# Nanobody edits against a bacterial DUF6883 domain-containing protein

Target, a bacterial DUF6883 domain-containing protein: MKLPAAERAVIESAKIRDYLLSTSHPVGRFKAPFFASLGYTSANWHRLEADLRDLAISGDTEPGHDSPYGQKYEIRGTLKSPSGKLAEVVTIWIILFGGDVPQFVTAFPGETT

Starting nanobody, numbered sequentially rather than by an antibody scheme: EVQLQASGGGLVQPGGSLRLSCAASGISSRASERSWYRQAPGKQREVVATIFGDGFAAYQDSVEGRFTISRDMAKNTVYLQMNSLKPEDTAVYFCNAKDYRSRRDNYWGQGTQVTVSS

The predicted pose of the binder on its target:
Amino acid sequence: MKLPAAERAVIESAKIRDYLLSTSHPVGRFKAPFFASLGYTSANWHRLEADLRDLAISGDTEPGHDSPYGQKYEIRGTLKSPSGKLAEVVTIWIILFGGDVPQFVTAFPGETT
Amino acid sequence: EVQLQASGGGLVQPGGSLRLSCAASGISSRASERSWYRQAPGKQREVVATIFGDGFAAYQDSVEGRFTISRDMAKNTVYLQMNSLKPEDTAVYFCNAKDYRSRRDNYWGQGTQVTVSS
Repeated sequence: MKLPAAERAVIESAKIRDYLLSTSHPVGRFKAPFFASLGYTSANWHRLEADLRDLAISGDTEPGHDSPYGQKYEIRGTLKSPSGKLAEVVTIWIILFGGDVPQFVTAFPGETT
Repeated sequence: EVQLQASGGGLVQPGGSLRLSCAASGISSRASERSWYRQAPGKQREVVATIFGDGFAAYQDSVEGRFTISRDMAKNTVYLQMNSLKPEDTAVYFCNAKDYRSRRDNYWGQGTQVTVSS
């Protein structure tokens, strides 16, 4: 199935700039080396946002367990990164209870097939 | 029910080694990410190392090159091999699992004390 309302998905810029690509975020900095190895930087952060949005639109998903705050969705896909490398990633999205659009939660390395 | 059981802490001299283990039950061995945190006296709990389902690992700068995180998928167990230990590595070490497919995103084990002193 596809992520509901994927074309309207919300990705807060802070999730990209201050979390996934941050070398100083207490947690996100442990994901930053992965994205850096693909050529994503603070300077081209819009490219990561665009690539994640494209995955949300084109990727297949299944509903996960709900959380106290909403319905979670997992999308696995391949990024064609700025370095030219292909990488498998997992992205996590949530539709909050009372809401109707997905919001980006996080992304991390997926399995290489 | 999810349970994380950390073990392997102890007292060791500077330059020594320890291996921590974190056995998990009630979550998939393919949980999204497994981490070790530590908390030194008077400090906030901080991430030390994280391993993702594909085996990609990342480390805090102060431990990179000395610590290695690994996992045994069959035993649903994560290890932290700590080499070249220094007094500043003294802390209570906690294991953590994030599993975005489960009802809770975040699960914690009980801590295991690591003390590095002569």

Every structure and outcome here comes from prediction, and none from measurement.

## S32A, F56W and S102I

Together, S32A, F56W and S102I are predicted to destabilize the complex relative to the starting nanobody, the first baseline. There, Ser32 in CDR1 touches target Phe108, Phe56 in CDR2 sits against target Pro33, Phe34 and Pro109, and the Ser102 backbone in CDR3 hydrogen-bonds to target Lys72. The larger tryptophan may fit poorly, but this design has no reliable pose to confirm that.

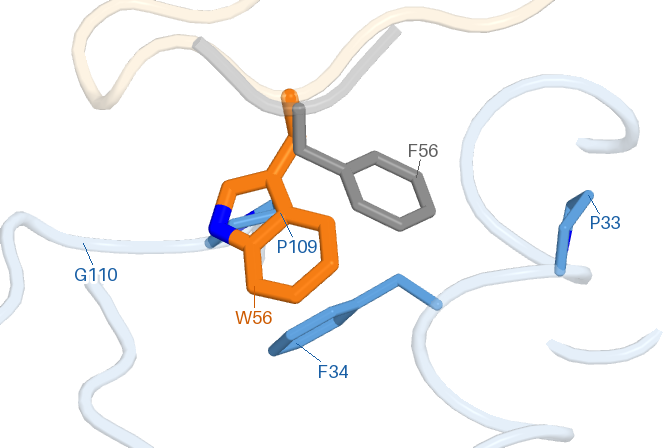
F56W overlaid on the baseline pose near target Pro33, Phe34 and Pro109, with the old side chain gray, the new one orange and target residues blue. In every panel, a dashed line is a polar contact in that particular model; only those that persist from model to model count as bonds in the text.

## D99E

With D99E in CDR3, the nanobody is predicted to bind more weakly. Asp99 only grazes target Lys72, and glutamate keeps the charge while adding a methylene. The new pose is uncertain, and the contacts do not explain the loss.

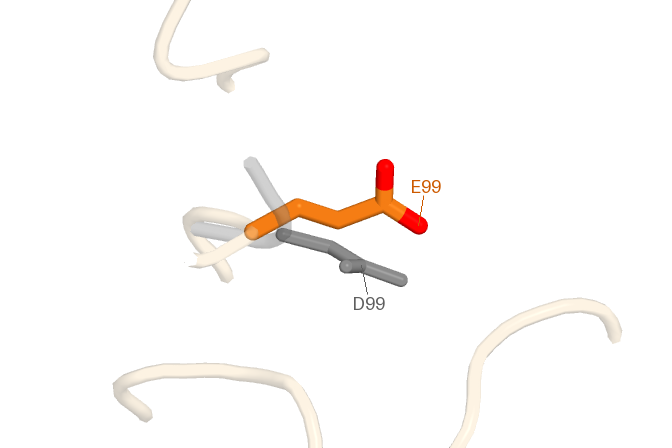
D99E overlaid on the baseline pose, with no target residue near enough to draw.

## D54V and R101F

Pairing D54V with R101F leaves predicted binding about the same. Asp54 in CDR2 lies against target Pro109 and Gly110, while Arg101 in CDR3 forms salt bridges with target Glu62 and Glu74. Phenylalanine cannot make those bridges, so they may contribute little, although the design cannot be placed reliably. Neither edit is kept.

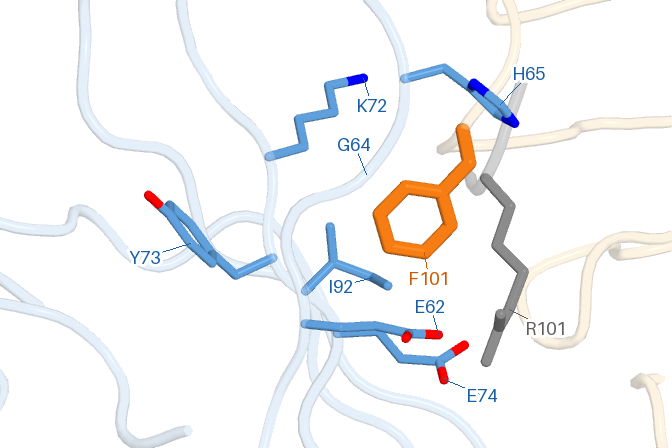
R101F near target Glu62, His65, Lys72 and Glu74.

## S102Y

S102Y alone is predicted to destabilize the complex. Ser102 bonds to target Lys72 through its backbone, which tyrosine could also do in principle. Without a dependable pose, the cause remains open.

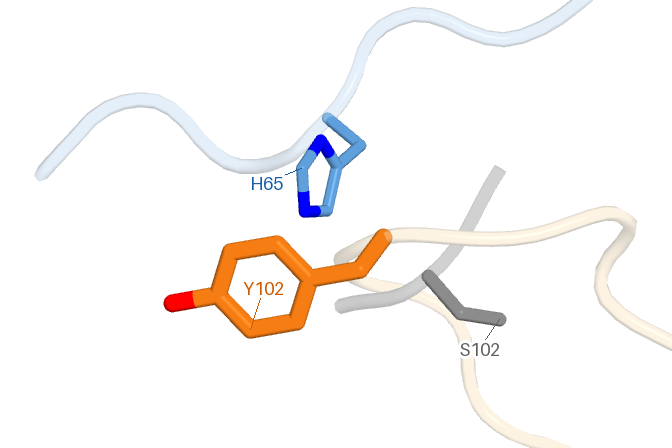
S102Y overlaid on the baseline pose beside target His65.

## R30I, F52Y, F56I and R101N

A design carrying R30I, F52Y, F56I and R101N is predicted to bind more weakly. R30I removes a CDR1 positive charge near target Arg76, and F52Y adds a hydroxyl to a CDR2 ring lying on target Lys31, Phe108 and Pro109. The other edits give up the Phe56 ring and the Arg101 salt bridges. Those losses may outweigh any relief of repulsion, but no clear pose emerges.

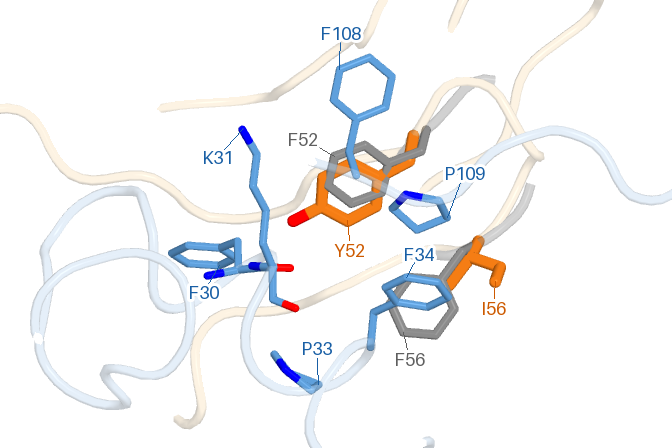
F52Y and F56I overlaid on the baseline pose near target Lys31, Pro33, Phe34, Phe108 and Pro109.

## F52Y and Y100W

F52Y with Y100W is predicted to stabilize the complex, and this design becomes the baseline. Tyr52 keeps the old ring's packing and adds a hydrogen bond to the backbone of target Phe30. In CDR3, Trp100 covers target strand residues Ile92, Thr106 and Phe108 as Tyr100 did, though its backbone bond to target Lys72 is lost. The broader indole may suit this largely nonpolar surface, but either edit could supply the gain.

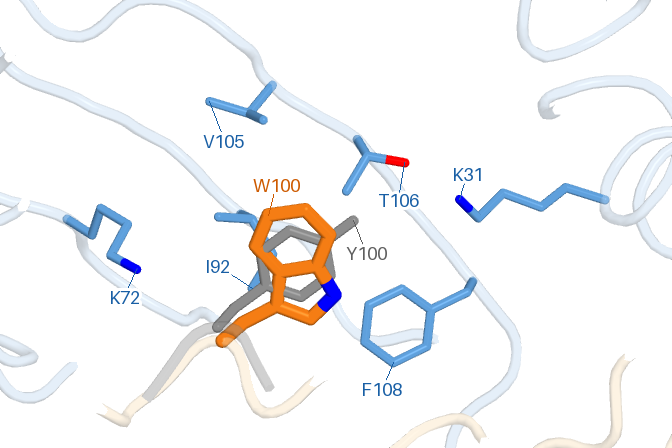
Y100W among target Lys72, Ile92, Val105, Thr106 and Phe108.

## A58G, W100Y and S102T

Weaker binding is predicted for A58G, W100Y and S102T together. The design removes a CDR2 methyl group that touches target Phe30, shrinks the ring at 100, and adds branching beside the backbone that bonds to target Lys72. The result fits a preference for Trp100, but the combined edits and uncertain pose prevent a firm assignment.

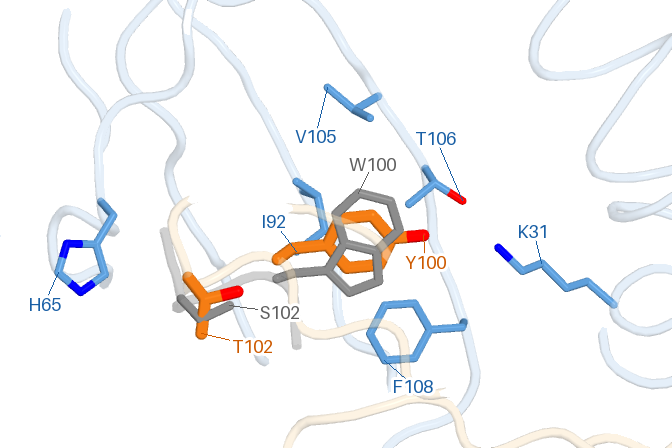
W100Y and S102T with target His65, Ile92, Thr106 and Phe108.

## T50I, D54I and R101N

T50I, D54I and R101N are jointly predicted to destabilize the complex. In the baseline, Thr50 in CDR2 brushes target Phe30 and Asp54 touches target Gly110. Arg101 now rests on target Glu74 and shares a backbone hydrogen bond with target His65. Asparagine may be too short to replace that packing, though the model settles on no pose.

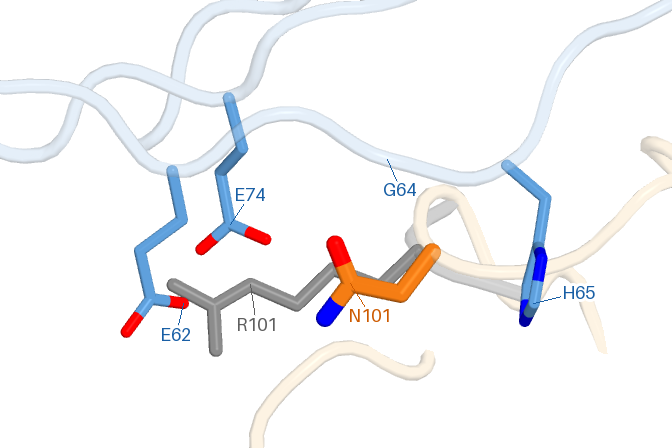
R101N near target Glu62, His65 and Glu74.

## E33N, Y52P, F56L and Y59R

With E33N, Y52P, F56L and Y59R, the nanobody is predicted to bind far more weakly. Glu33 in CDR1 and Tyr59 in CDR2 make only marginal contacts in the baseline, whereas Tyr52 and Phe56 both press against target Pro109 and nearby helical residues. Losing both rings is a plausible cause, and proline may also distort CDR2. There is no trustworthy pose to check this against.

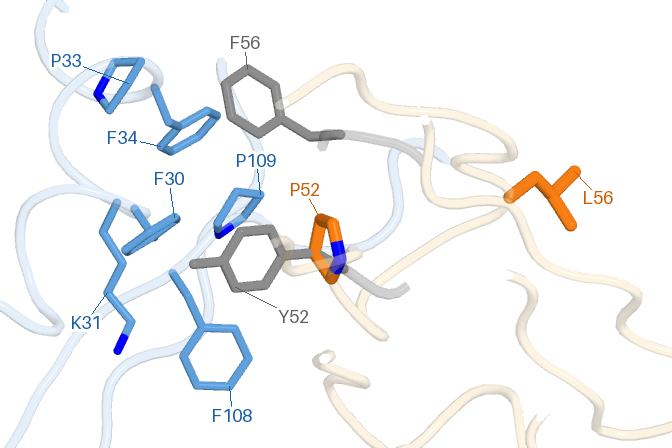
F56L and Y52P overlaid on the baseline pose near target Phe30, Phe34, Phe108 and Pro109.

## D54N and S102Y

D54N plus S102Y leaves the predicted stability essentially unchanged, so the baseline stays. Asp54 rested on target Gly110, while Asn54 only skims that area. Tyr102 packs against target His65, but the backbone bond to target Lys72 is no longer seen. These gains and losses may cancel.

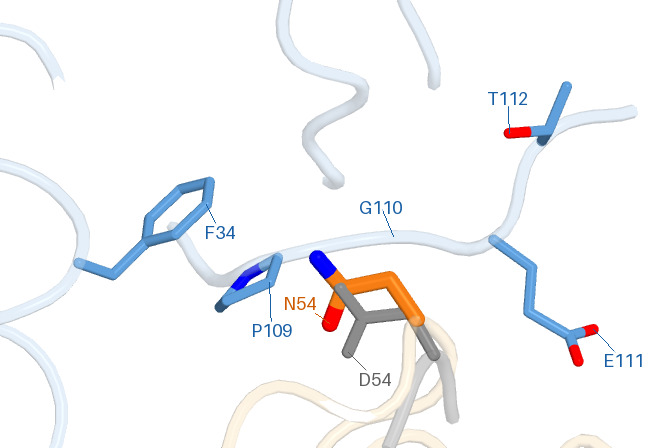
D54N beside target Phe34, Pro109, Gly110 and Glu111.

## R30Q and R101I

The pair R30Q and R101I is predicted to destabilize the complex greatly. In this baseline Arg30 forms a salt bridge with target Glu111, and Arg101 lies against target Glu74. Removing both positive charges near acidic residues may be costly, although the new contacts cannot be determined.

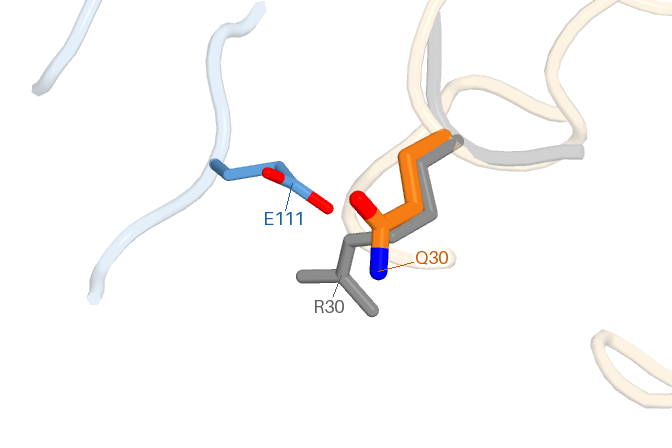
R30Q overlaid on the baseline pose beside target Glu111.

## S102Y on the Tyr52/Trp100 baseline

Made alone on this baseline, S102Y gives a design predicted to bind far more weakly. No reliable pose shows what becomes of the backbone bond to target Lys72. Since the same edit is neutral alongside D54N, tolerance for Tyr102 appears to depend on the rest of the binder.

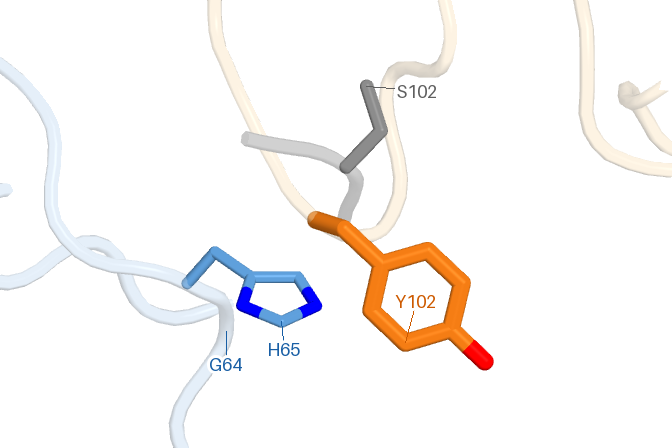
S102Y overlaid on the baseline pose near target Gly64 and His65.

## F56M

F56M is predicted to destabilize the complex severely. This single edit removes the ring that sits against target Pro33, Phe34 and Pro109. Methionine is hydrophobic but flexible, and probably cannot replace a flat aromatic face against the prolines. Its own placement is unresolved.

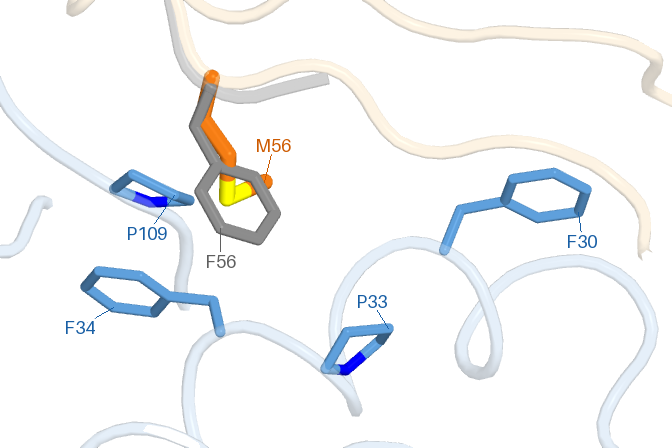
F56M overlaid on the baseline pose among target Phe30, Pro33, Phe34 and Pro109.

## F56L

The F56L design is predicted to bind far more weakly. Leucine offers target Pro33, Phe34 and Pro109 a branched aliphatic surface in place of a ring, and no convincing pose results. Taken with methionine, this suggests that the patch needs phenylalanine's shape as well as its hydrophobicity.

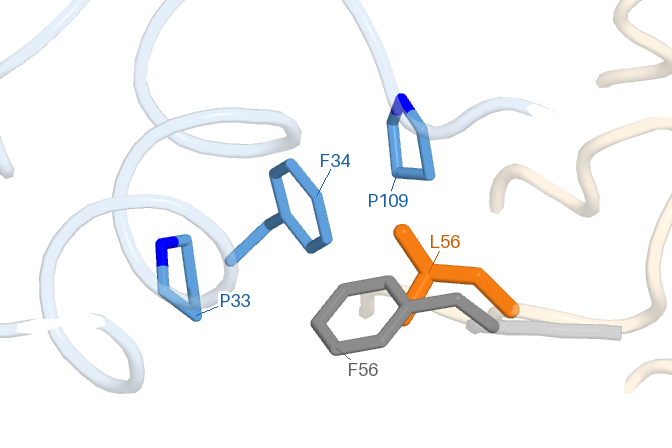
F56L overlaid on the baseline pose against target Pro33, Phe34 and Pro109.

## D54N, S102Y and R103Y

With D54N, S102Y and R103Y, the nanobody is predicted to bind more tightly, and all three edits enter the baseline. Arg103 in CDR3 hardly reached target His65 and Asp66, whereas Tyr103 lies along target Ser67, Pro68 and Tyr69. Tyr102 packs against and hydrogen-bonds to target His65 while keeping the backbone bond to target Lys72. Asn54 stays on target Gly110, and Arg30 switches its salt bridging from target Glu111 to Glu62 and Glu74.

Because D54N with S102Y is neutral, R103Y makes the difference in this background, probably by giving the target loop a ring to pack against.

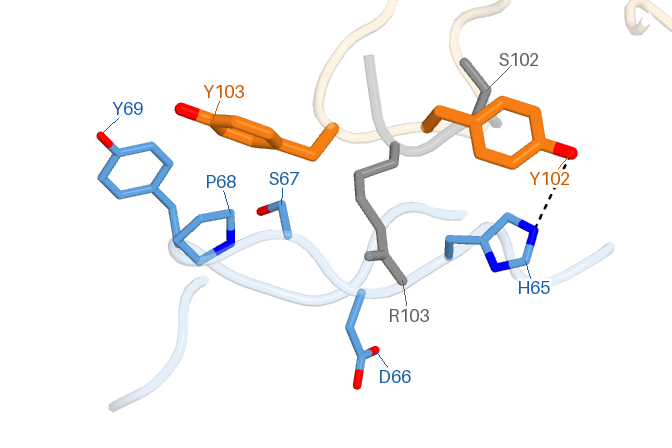
R103Y and S102Y, with the old binder overlaid on the new pose, near target His65, Ser67, Pro68 and Tyr69.

## S28D, S29F, A31S and A58G

Combining S28D, S29F, A31S and A58G is predicted to stabilize the complex greatly, making this design the baseline. In CDR1, Ala31 had no steady contact, but Ser31 hydrogen-bonds to target Glu74 and Arg76, a charged pair suited to a hydroxyl that can both donate and accept. Asp28 and Phe29 make no lasting contact, and Gly58 touches target Phe30 less than alanine did.

Elsewhere, binder Glu33, Asn54 and Tyr103 gain packing on target Phe108, Pro109 and Ile94, respectively. Arg30 loses its salt bridges, and Tyr52 its hydrogen bond. Ser31 is a plausible contributor, but no design isolates it.

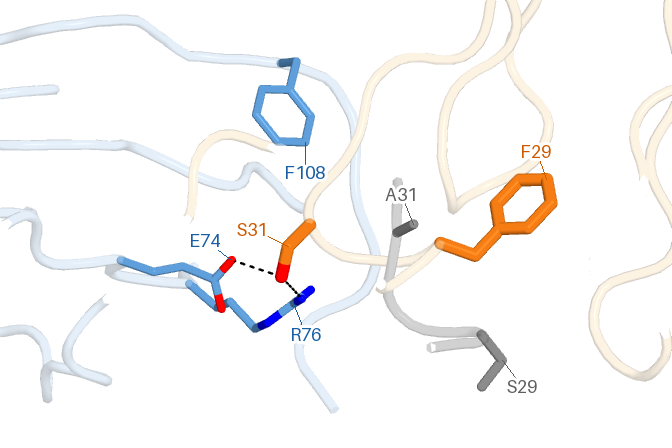
A31S and S29F with target Glu74, Arg76 and Phe108.

## N54L, G58F and R101K

N54L, G58F and R101K yield a design predicted to bind far more weakly. Leucine replaces a polar residue against target Pro109, Gly110 and Glu111, and phenylalanine adds bulk beside target Phe30. Lysine keeps the charge at 101, whose backbone bonds to target His65. Crowding at 58 is one possible cause, but the pose is too uncertain to tell.

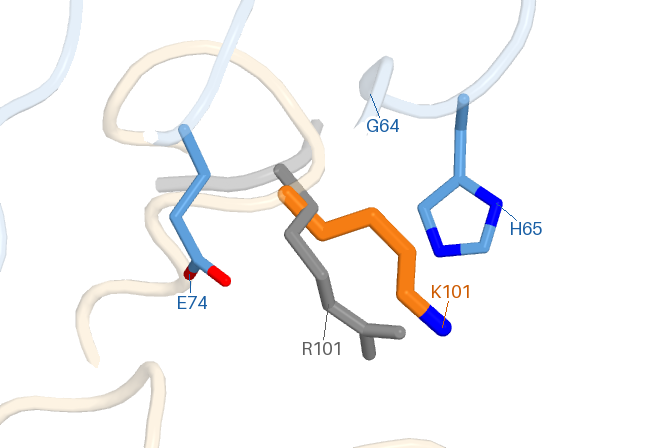
R101K overlaid on the baseline pose near target Gly64, His65 and Glu74.

## Y103F

Y103F is predicted to stabilize the complex and is carried forward. Phe103 keeps the contacts with target Ser67, Tyr69 and Ile94 and adds target Leu96. Only the hydroxyl is removed, which suggests that a fully nonpolar ring better suits these aliphatic strand residues.

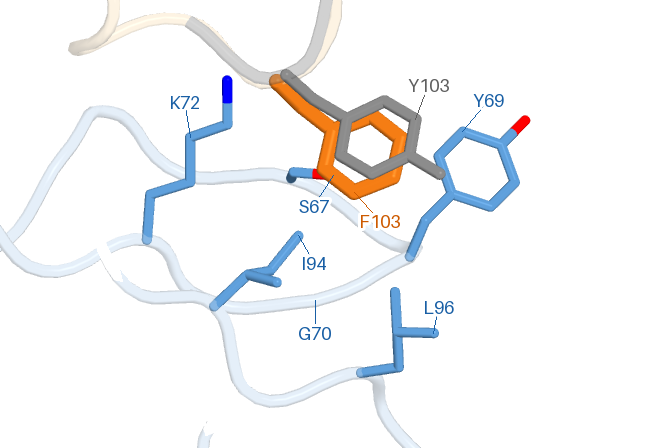
Y103F among target Ser67, Tyr69, Ile94 and Leu96.

## Y52F and Y102L

After Y52F and Y102L, the nanobody is predicted to bind far more weakly. Phe52 retains the tyrosine's packing and adds target Phe30. Leu102 keeps the backbone bond to target Lys72 but no longer packs against target His65. Binder Arg101 also loses its backbone bond to His65, while Phe103 and Gln60 lose target Tyr69 and Phe30, respectively.

New contacts from binder Ser31, Thr50 and Trp100 do not compensate. The pattern suggests a loosened hold on the target's His65–Tyr69 loop, though the two edits are not separated.

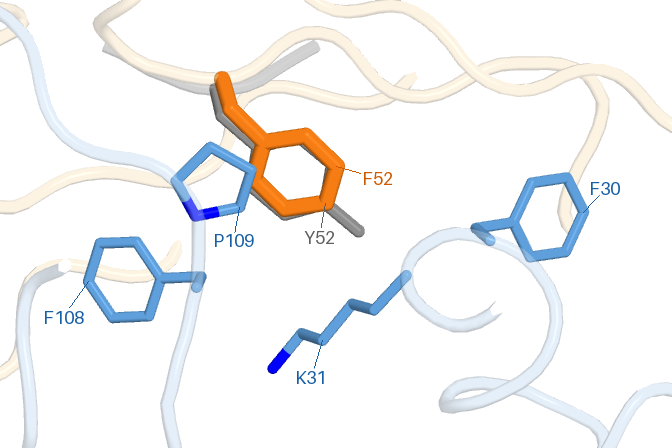
Y52F near target Phe30, Lys31, Phe108 and Pro109.

## The edits carried forward

The best design is the one produced by Y103F: EVQLQASGGGLVQPGGSLRLSCAASGIDFRSSERSWYRQAPGKQREVVATIYGNGFAGYQDSVEGRFTISRDMAKNTVYLQMNSLKPEDTAVYFCNAKDWRYFRDNYWGQGTQVTVSS

It carries S28D, S29F, A31S, F52Y, D54N, A58G, Y100W, S102Y and R103F relative to the start. Its interface is modelled with confidence, and it is predicted to bind far more tightly than the starting nanobody.

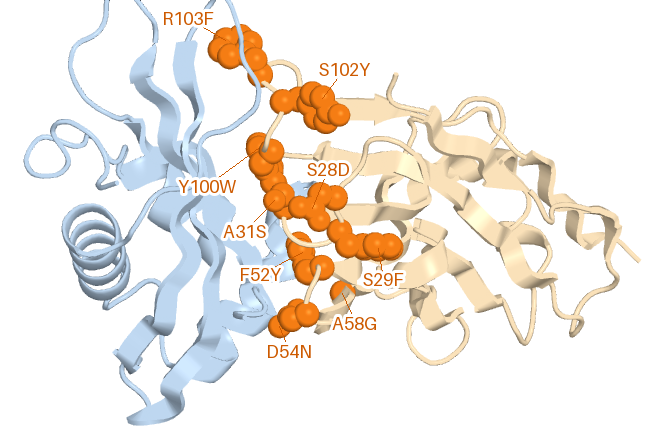
The whole final complex, with the target pale blue, the binder pale orange and side chains that differ from the start as orange spheres.

## What this target wants from a binder

The predictions favor aromatic side chains across CDR2 and CDR3. Single edits give the clearest support to Phe56, against target Pro33, Phe34 and Pro109, and to Phe103, against target Ser67, Tyr69, Ile94 and Leu96. Tyr52 and Trp100 are favored as a pair, both meeting target Phe108. Tyr102 covers target His65, but is disfavored when introduced alone.

The favored design surrounds these rings with polar contacts. Binder Ser31 bonds to target Glu74 and Arg101 to target His65, while binder Glu33 and Asp105 form salt bridges with target Lys31 and Lys72. Asn54 lies along target Pro109–Glu111, and framework residues Val47 and Gln60 cover target Phe30.

The predictions argue most directly against aliphatic replacements for Phe56, and also against glutamate at 99. With less certainty, because the edits come in groups, they disfavor proline at 52, bulk at 58, leucine at 102 and removing both Arg30 and Arg101.